Scientist: The target is the NIF system FeS cluster assembly NifU C-terminal domain-containing protein.

Target sequence: MEQMVDDITDMYRSQIRLQMNEEASRRLQEVIDPREDARVLALSLVQLVGGSDFEVGGEMIHPDLVPALMARLGEVRAALTSHEGSITVREARIDGSTIHLVVGLDGACVACGAAPGTLSGIQNDLLADSAIQTVQFDEGILEHFDGIVRDFMIEKSGVTFC

Starting nanobody, numbered sequentially: EVQLVESGGGLVQPGGSLRLSCAASGFLVSKLNMAWFRQAPGKEREFVAESIRGGSTDYGASVVGRFTMSRDDSKNTVYLQMNSLRAEDTAVYYCAAIKYDYFFDRTEYWGQGTLVTVSS

In silico complex, binder last:
Amino acid sequence: MEQMVDDITDMYRSQIRLQMNEEASRRLQEVIDPREDARVLALSLVQLVGGSDFEVGGEMIHPDLVPALMARLGEVRAALTSHEGSITVREARIDGSTIHLVVGLDGACVACGAAPGTLSGIQNDLLADSAIQTVQFDEGILEHFDGIVRDFMIEKSGVTFC
Amino acid sequence: EVQLVESGGGLVQPGGSLRLSCAASGFLVSKLNMAWFRQAPGKEREFVAESIRGGSTDYGASVVGRFTMSRDDSKNTVYLQMNSLRAEDTAVYYCAAIKYDYFFDRTEYWGQGTLVTVSS
């Protein structure tokens, strides 16, 4: 177990360093509007989810929901924007004062940027918000991992799928 | 400001039982992987149990079948129920919270430990 984790960490760290190079970080700073981030961060996630209808597809999702979630991301946001991708919300539900999310990635992120640490980073950053009780990823993302990494993601990483 | 505080250690006879508690603050136990480790004097720290967030619980070979780990989200606490204790179980028991960051580095938060002594 420890050796497999070390091997995965080394492989993934190399990929992340290439993606998170100084150029990618500078590009992120150029596209982020701090005032827009502040605006969407102030919105209630419960109300954004309540104003969305996930049964009819993404066009009925409140236009500020994804921006509000993206504004909560740390370093992983740079990786997503360097591939011109974002998270998607496949499902969400309200549970009192909190929400439960099922998220996906844009196709570009799935093909190139859906590395194990990207999923962990998204989940860690979103779960830091007390209004978000759970975050799961669409299990289709697992198709992009080889068997060893897939097994680790399912069994040990703490990233959850549905 | 992440804190883990273990309690429930003490002296117990062989064959006895003991329940350890780990109270967490600064995060919700439901949102991280939680684990127990132990360290006997002069030995390396040994894996005891790990509860994967949203997943299964794994046990070390030396304790499987005798120890049970559980969570109580309402009290933000994890437990280690230790049954059929043996002298070899004598150790300081540590609670840990574990996550993998964006760089896929393992981040570990540790408690200060609680002493369990199994002796006649």

Every structure and effect here is computed, and none is measured.

Scientist: Might I52H+G54Y make the nanobody a weaker binder?

Colleague: Yes, much weaker, by prediction. In the parent sequence, CDR2's I52 rests against target K156, while G54 grazes target T160. The mutant has no reliable pose, so a polar ring at 52 or crowding at 54 could be responsible.

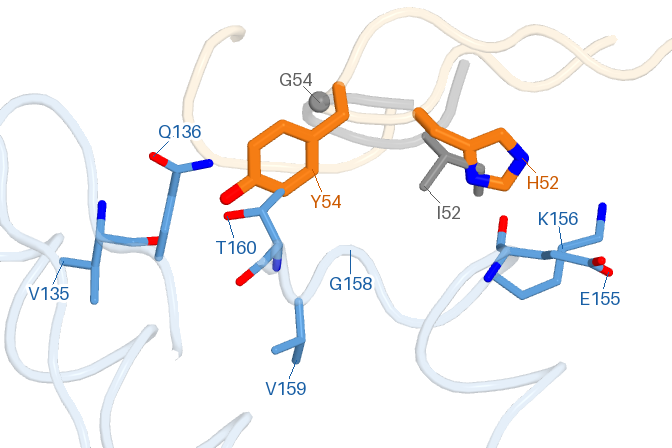
I52H+G54Y overlaid on the parent's pose near target K156 and T160, with old side chains gray, new ones orange and target residues blue. Here and below, any dashes link polar atoms that lie close in one sampled model; only those that persist from model to model count as bonds in the text.

Scientist: Does R53L+F104N make it stickier?

Colleague: No, it is predicted to be far less sticky. CDR2's R53 hydrogen-bonds to target Q123 and the G158 backbone, which leucine's side chain cannot do. CDR3's F104 lies against target T9, P116 and F152, a largely nonpolar patch that probably suits asparagine poorly. No convincing complex emerges.

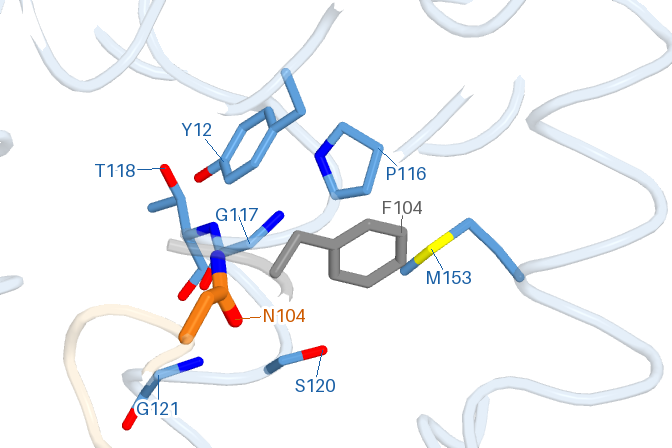
F104N overlaid on the parent's pose near target Y12, P116 and M153.

Scientist: Would R53Q+Y100M disrupt binding?

Colleague: Yes, severely in the model, leaving the placement uncertain. Glutamine can hydrogen-bond but lacks arginine's reach and charge. CDR3's Y100 contacts target F152 and S157, and its backbone bonds to target N124. Methionine may be too flexible to replace that ring.

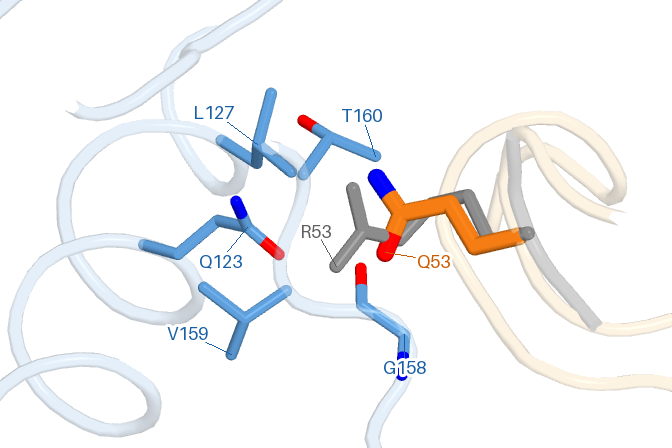
R53Q overlaid on the parent's pose near target Q123 and G158.

Scientist: How does N33W+D101W alter recognition?

Colleague: Predicted recognition worsens sharply. CDR1's N33 hydrogen-bonds to the backbone of target K156, and CDR3's D101 only brushes target G117, S120 and N124. Tryptophan might not fit at one or both sites, but there is no dependable pose to check.

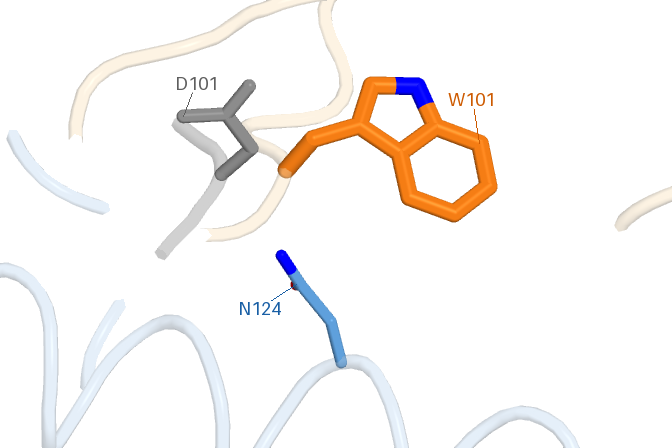
D101W overlaid on the parent's pose beside target N124.

Scientist: Is the effect of E50W+R53S on affinity positive, negative or null?

Colleague: Strongly negative, as computed, with no trustworthy pose. CDR2's E50 has no lasting target contact, though tryptophan could disturb its neighbours. Serine is probably too short to span target Q123 and G158 as R53 does.

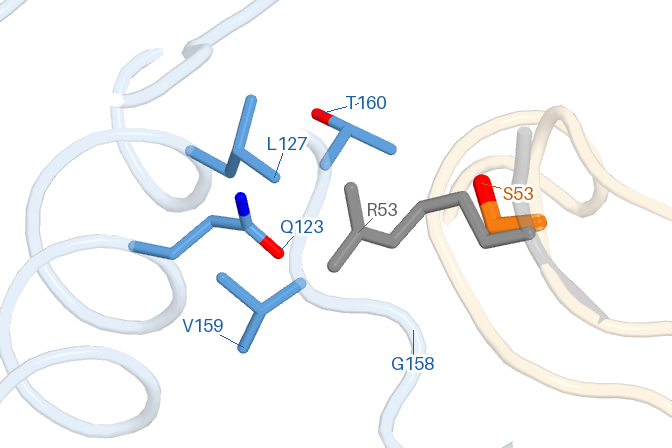
R53S overlaid on the parent's pose near target Q123 and G158.

Scientist: Does N33G+Y102Q weaken binding?

Colleague: Yes, greatly, the prediction says, and the docking becomes uncertain. Glycine removes the side chain that bonds to target K156. CDR3's Y102 nestles among target I16, M20, E75, V76, A79 and T118, a mostly hydrophobic pocket that glutamine would probably fill poorly.

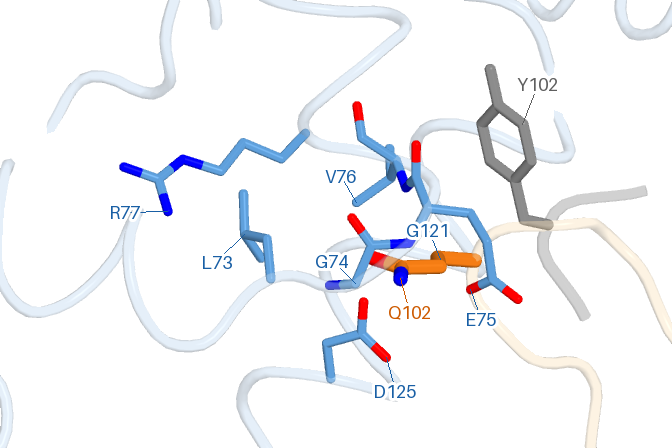
Y102Q overlaid on the parent's pose near target E75 and V76.

Scientist: Is F103W+F104I any stickier?

Colleague: No, far less sticky in the model, with no credible pose. CDR3's F103 leans on target I16 and R17. Both swaps stay hydrophobic, so shape may matter: tryptophan is larger, and branched isoleucine lacks F104's flat face.

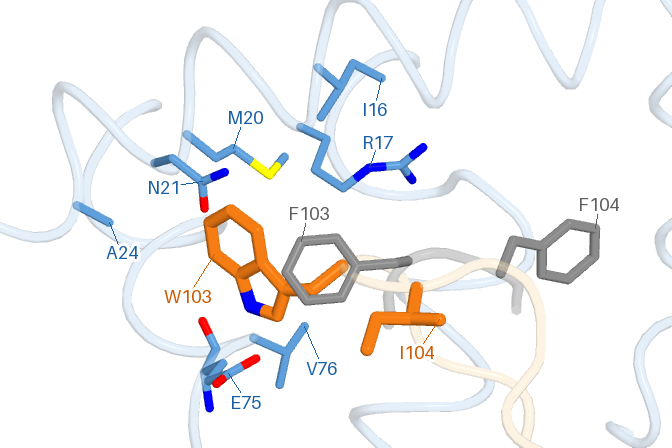
F103W+F104I near target I16, R17 and M20.

Scientist: Would F103Y+F104Q disrupt the interaction?

Colleague: Yes, heavy disruption is predicted, and no pose is reliable. Position 103 merely gains a hydroxyl, while 104 trades the ring against target P116 and F152 for a polar amide. I suspect the latter, but this pair cannot separate them.

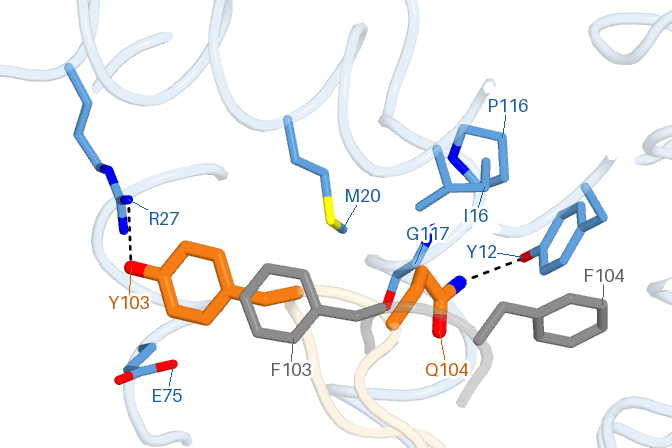
F103Y+F104Q near target I16, E75 and P116.

Scientist: What does D58E+D105E do to recognition?

Colleague: Predicted recognition improves. CDR2's position 58 keeps its salt bridge to target K156. CDR3's D105 pairs with target R13, whereas E105 reaches both R13 and R17, plausibly because glutamate carries the same charge farther out. Binder N33 also gains a hydrogen bond to the target's S157 backbone. Both swaps enter the parent sequence.

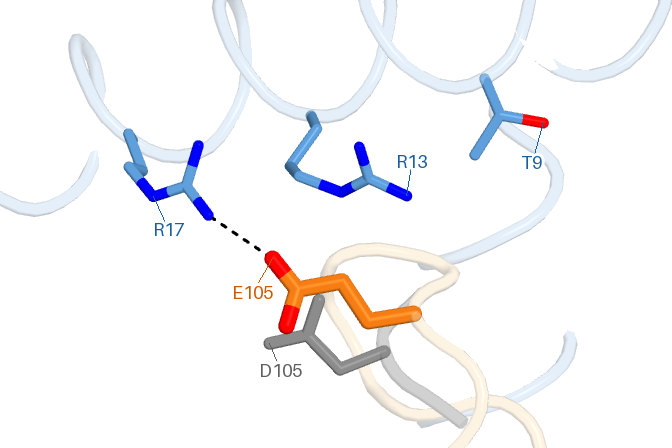
D105E near target R13 and R17.

Scientist: Which way does Y102F+F103Y move affinity?

Colleague: Upward, by prediction. F102 keeps the hydrophobic pocket and restores contact with target T118. Y103 stays against target I16 and R17, gives up packing on R13 and M20, and hydrogen-bonds to E75 and, through its own backbone, R13. Binder N33 loses its S157 bond.

Each ring seems better matched to its surroundings, though neither swap is tested alone. Both join the parent sequence, which also points to F104Q as the earlier problem.

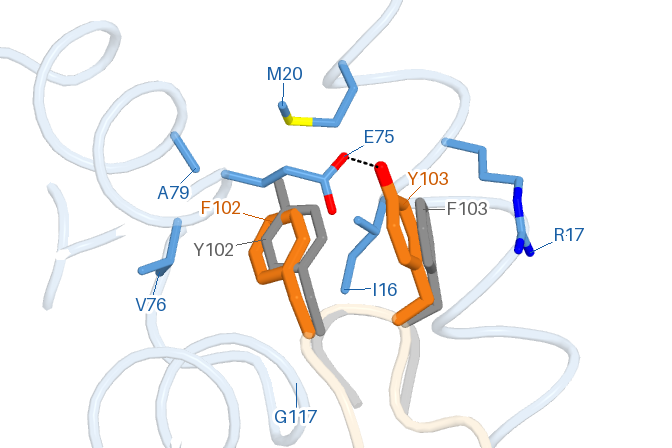
Y102F+F103Y near target I16, M20 and E75.

Scientist: Might I52S+E105S weaken binding?

Colleague: Yes, the predicted loss is large. S52 no longer holds contact with target K156. E105 now packs against target R13 and pairs with R17, whereas S105 offers only a hydrogen bond to R13. Binder F102 picks up target G117, but that apparently cannot offset the lost packing and charge.

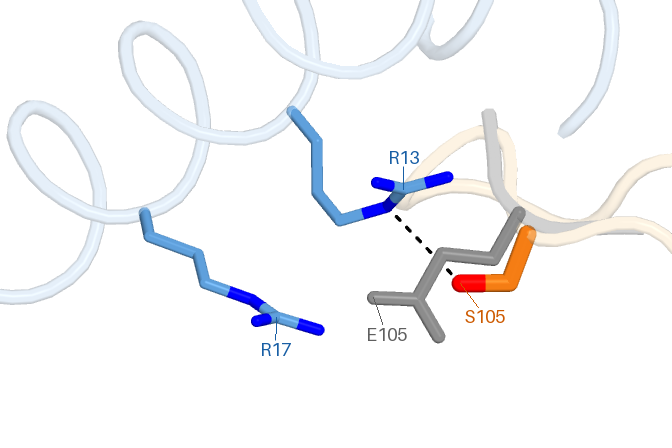
E105S near target R13 and R17.

Scientist: Does D101L+E105Y make the nanobody stickier?

Colleague: No, much less sticky, as modelled, and it finds no settled pose. Tyrosine cannot replace E105's salt bridge to target R17. D101 barely meets the target but might help shape the loop, a role leucine may not fill.

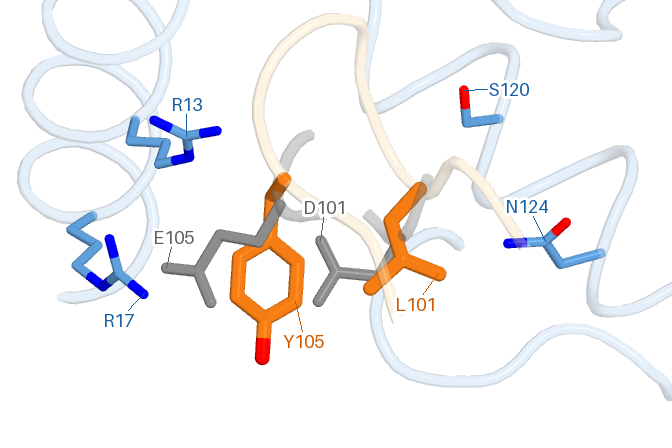
D101L+E105Y overlaid on the parent's pose near target R13, R17 and N124.

Scientist: Would Y100S+Y103Q disrupt binding?

Colleague: Yes, badly, according to the prediction, which offers no firm pose. The swaps remove the rings lying against target F152 and against I16 and R17. Both replacements can hydrogen-bond, so polarity alone seems insufficient.

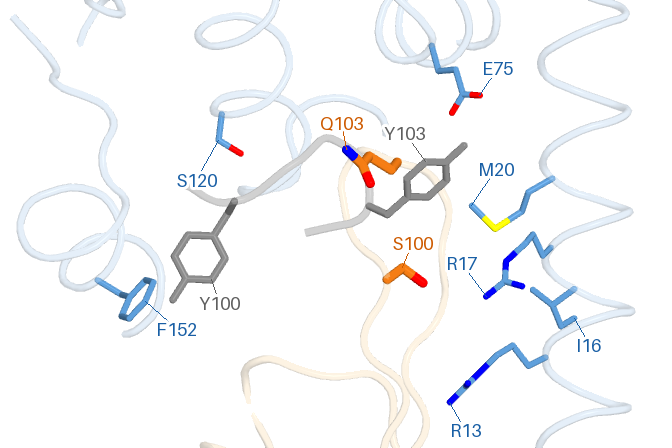
Y100S+Y103Q near target I16, E75 and F152.

Scientist: How does F102Q+F104T affect recognition?

Colleague: Computed recognition is far poorer, with the placement unresolved. F102 fills the pocket around target M20 and V76, while F104 now covers target T9, P116, G117, F152 and M153. Smaller polar side chains would probably leave these surfaces poorly covered.

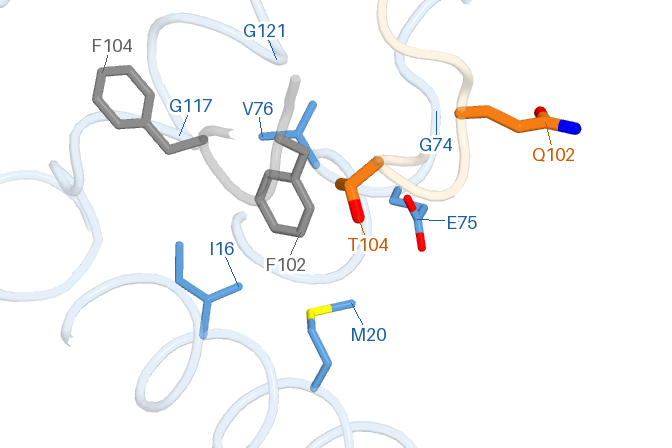
F102Q+F104T overlaid on the parent's pose near target M20, V76 and G117.

Scientist: Is the effect of N33S+K99R positive, negative or null?

Colleague: Positive for predicted affinity. S33 gives up the hydrogen bond to target K156's backbone and just skims G158. CDR3's position 99 only grazes target N124, whether lysine or arginine. The contacts don't explain the gain. Both swaps pass into the parent sequence.

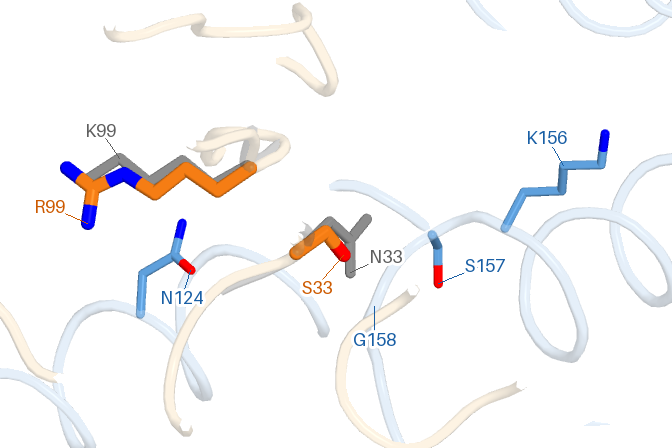
N33S+K99R near target N124, K156 and G158.

Scientist: Does R53Y+F102L give a weaker binder?

Colleague: Yes, weaker by prediction. Y53 lies against target Q123, L127, G158 and T160 but loses arginine's hydrogen bonds. L102 keeps target I16, M20, E75 and V76, yet loses A79, T118 and a backbone bond to Y12. Leucine may underfill the pocket, though either swap could be at fault.

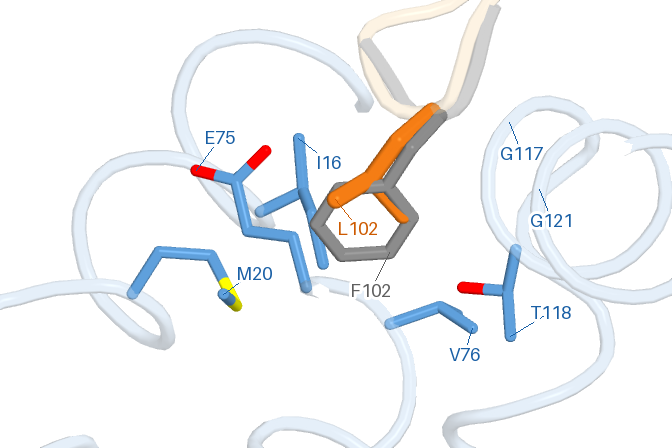
F102L near target I16, M20, V76 and T118.

Scientist: Which design comes out best overall?

Colleague: The one carrying N33S+D58E+K99R+Y102F+F103Y+D105E. It is predicted to bind far better than the start, with moderate confidence in its interface.

Final sequence: EVQLVESGGGLVQPGGSLRLSCAASGFLVSKLSMAWFRQAPGKEREFVAESIRGGSTEYGASVVGRFTMSRDDSKNTVYLQMNSLRAEDTAVYYCAAIRYDFYFERTEYWGQGTLVTVSS

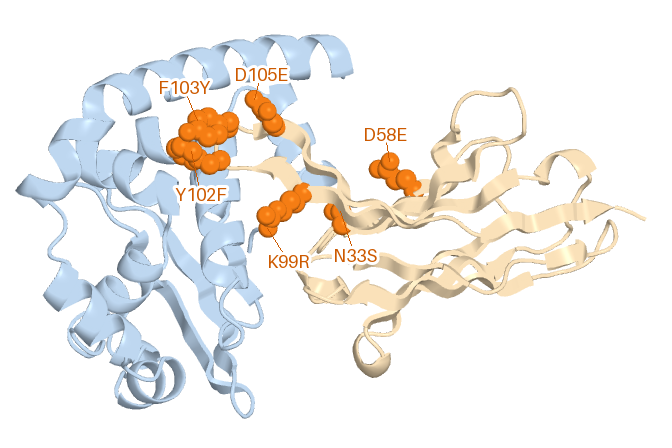
The final complex, with the target pale blue, the binder pale orange and the changed side chains as orange spheres.

Scientist: What does this target want from a binder?

Colleague: The predictions favor an aromatic CDR3: Y100 against target F152, F102 in the pocket around M20 and V76, Y103 bonding to E75, and F104 over P116 and M153. They favor glutamates at binder positions 58 and 105, facing target K156 and R17. In CDR2, they keep nonpolar I52 against target K156 and long, hydrogen-bonding R53 at Q123 and G158. CDR1's K31, never varied, bonds to the target backbone at L127, D129 and I132.

They disfavor replacing those rings with non-aromatic side chains, losing R53 or the charge at 105, and adding bulk at 33, 50, 54 or 101. Because the swaps all come in pairs, each individual preference remains an inference.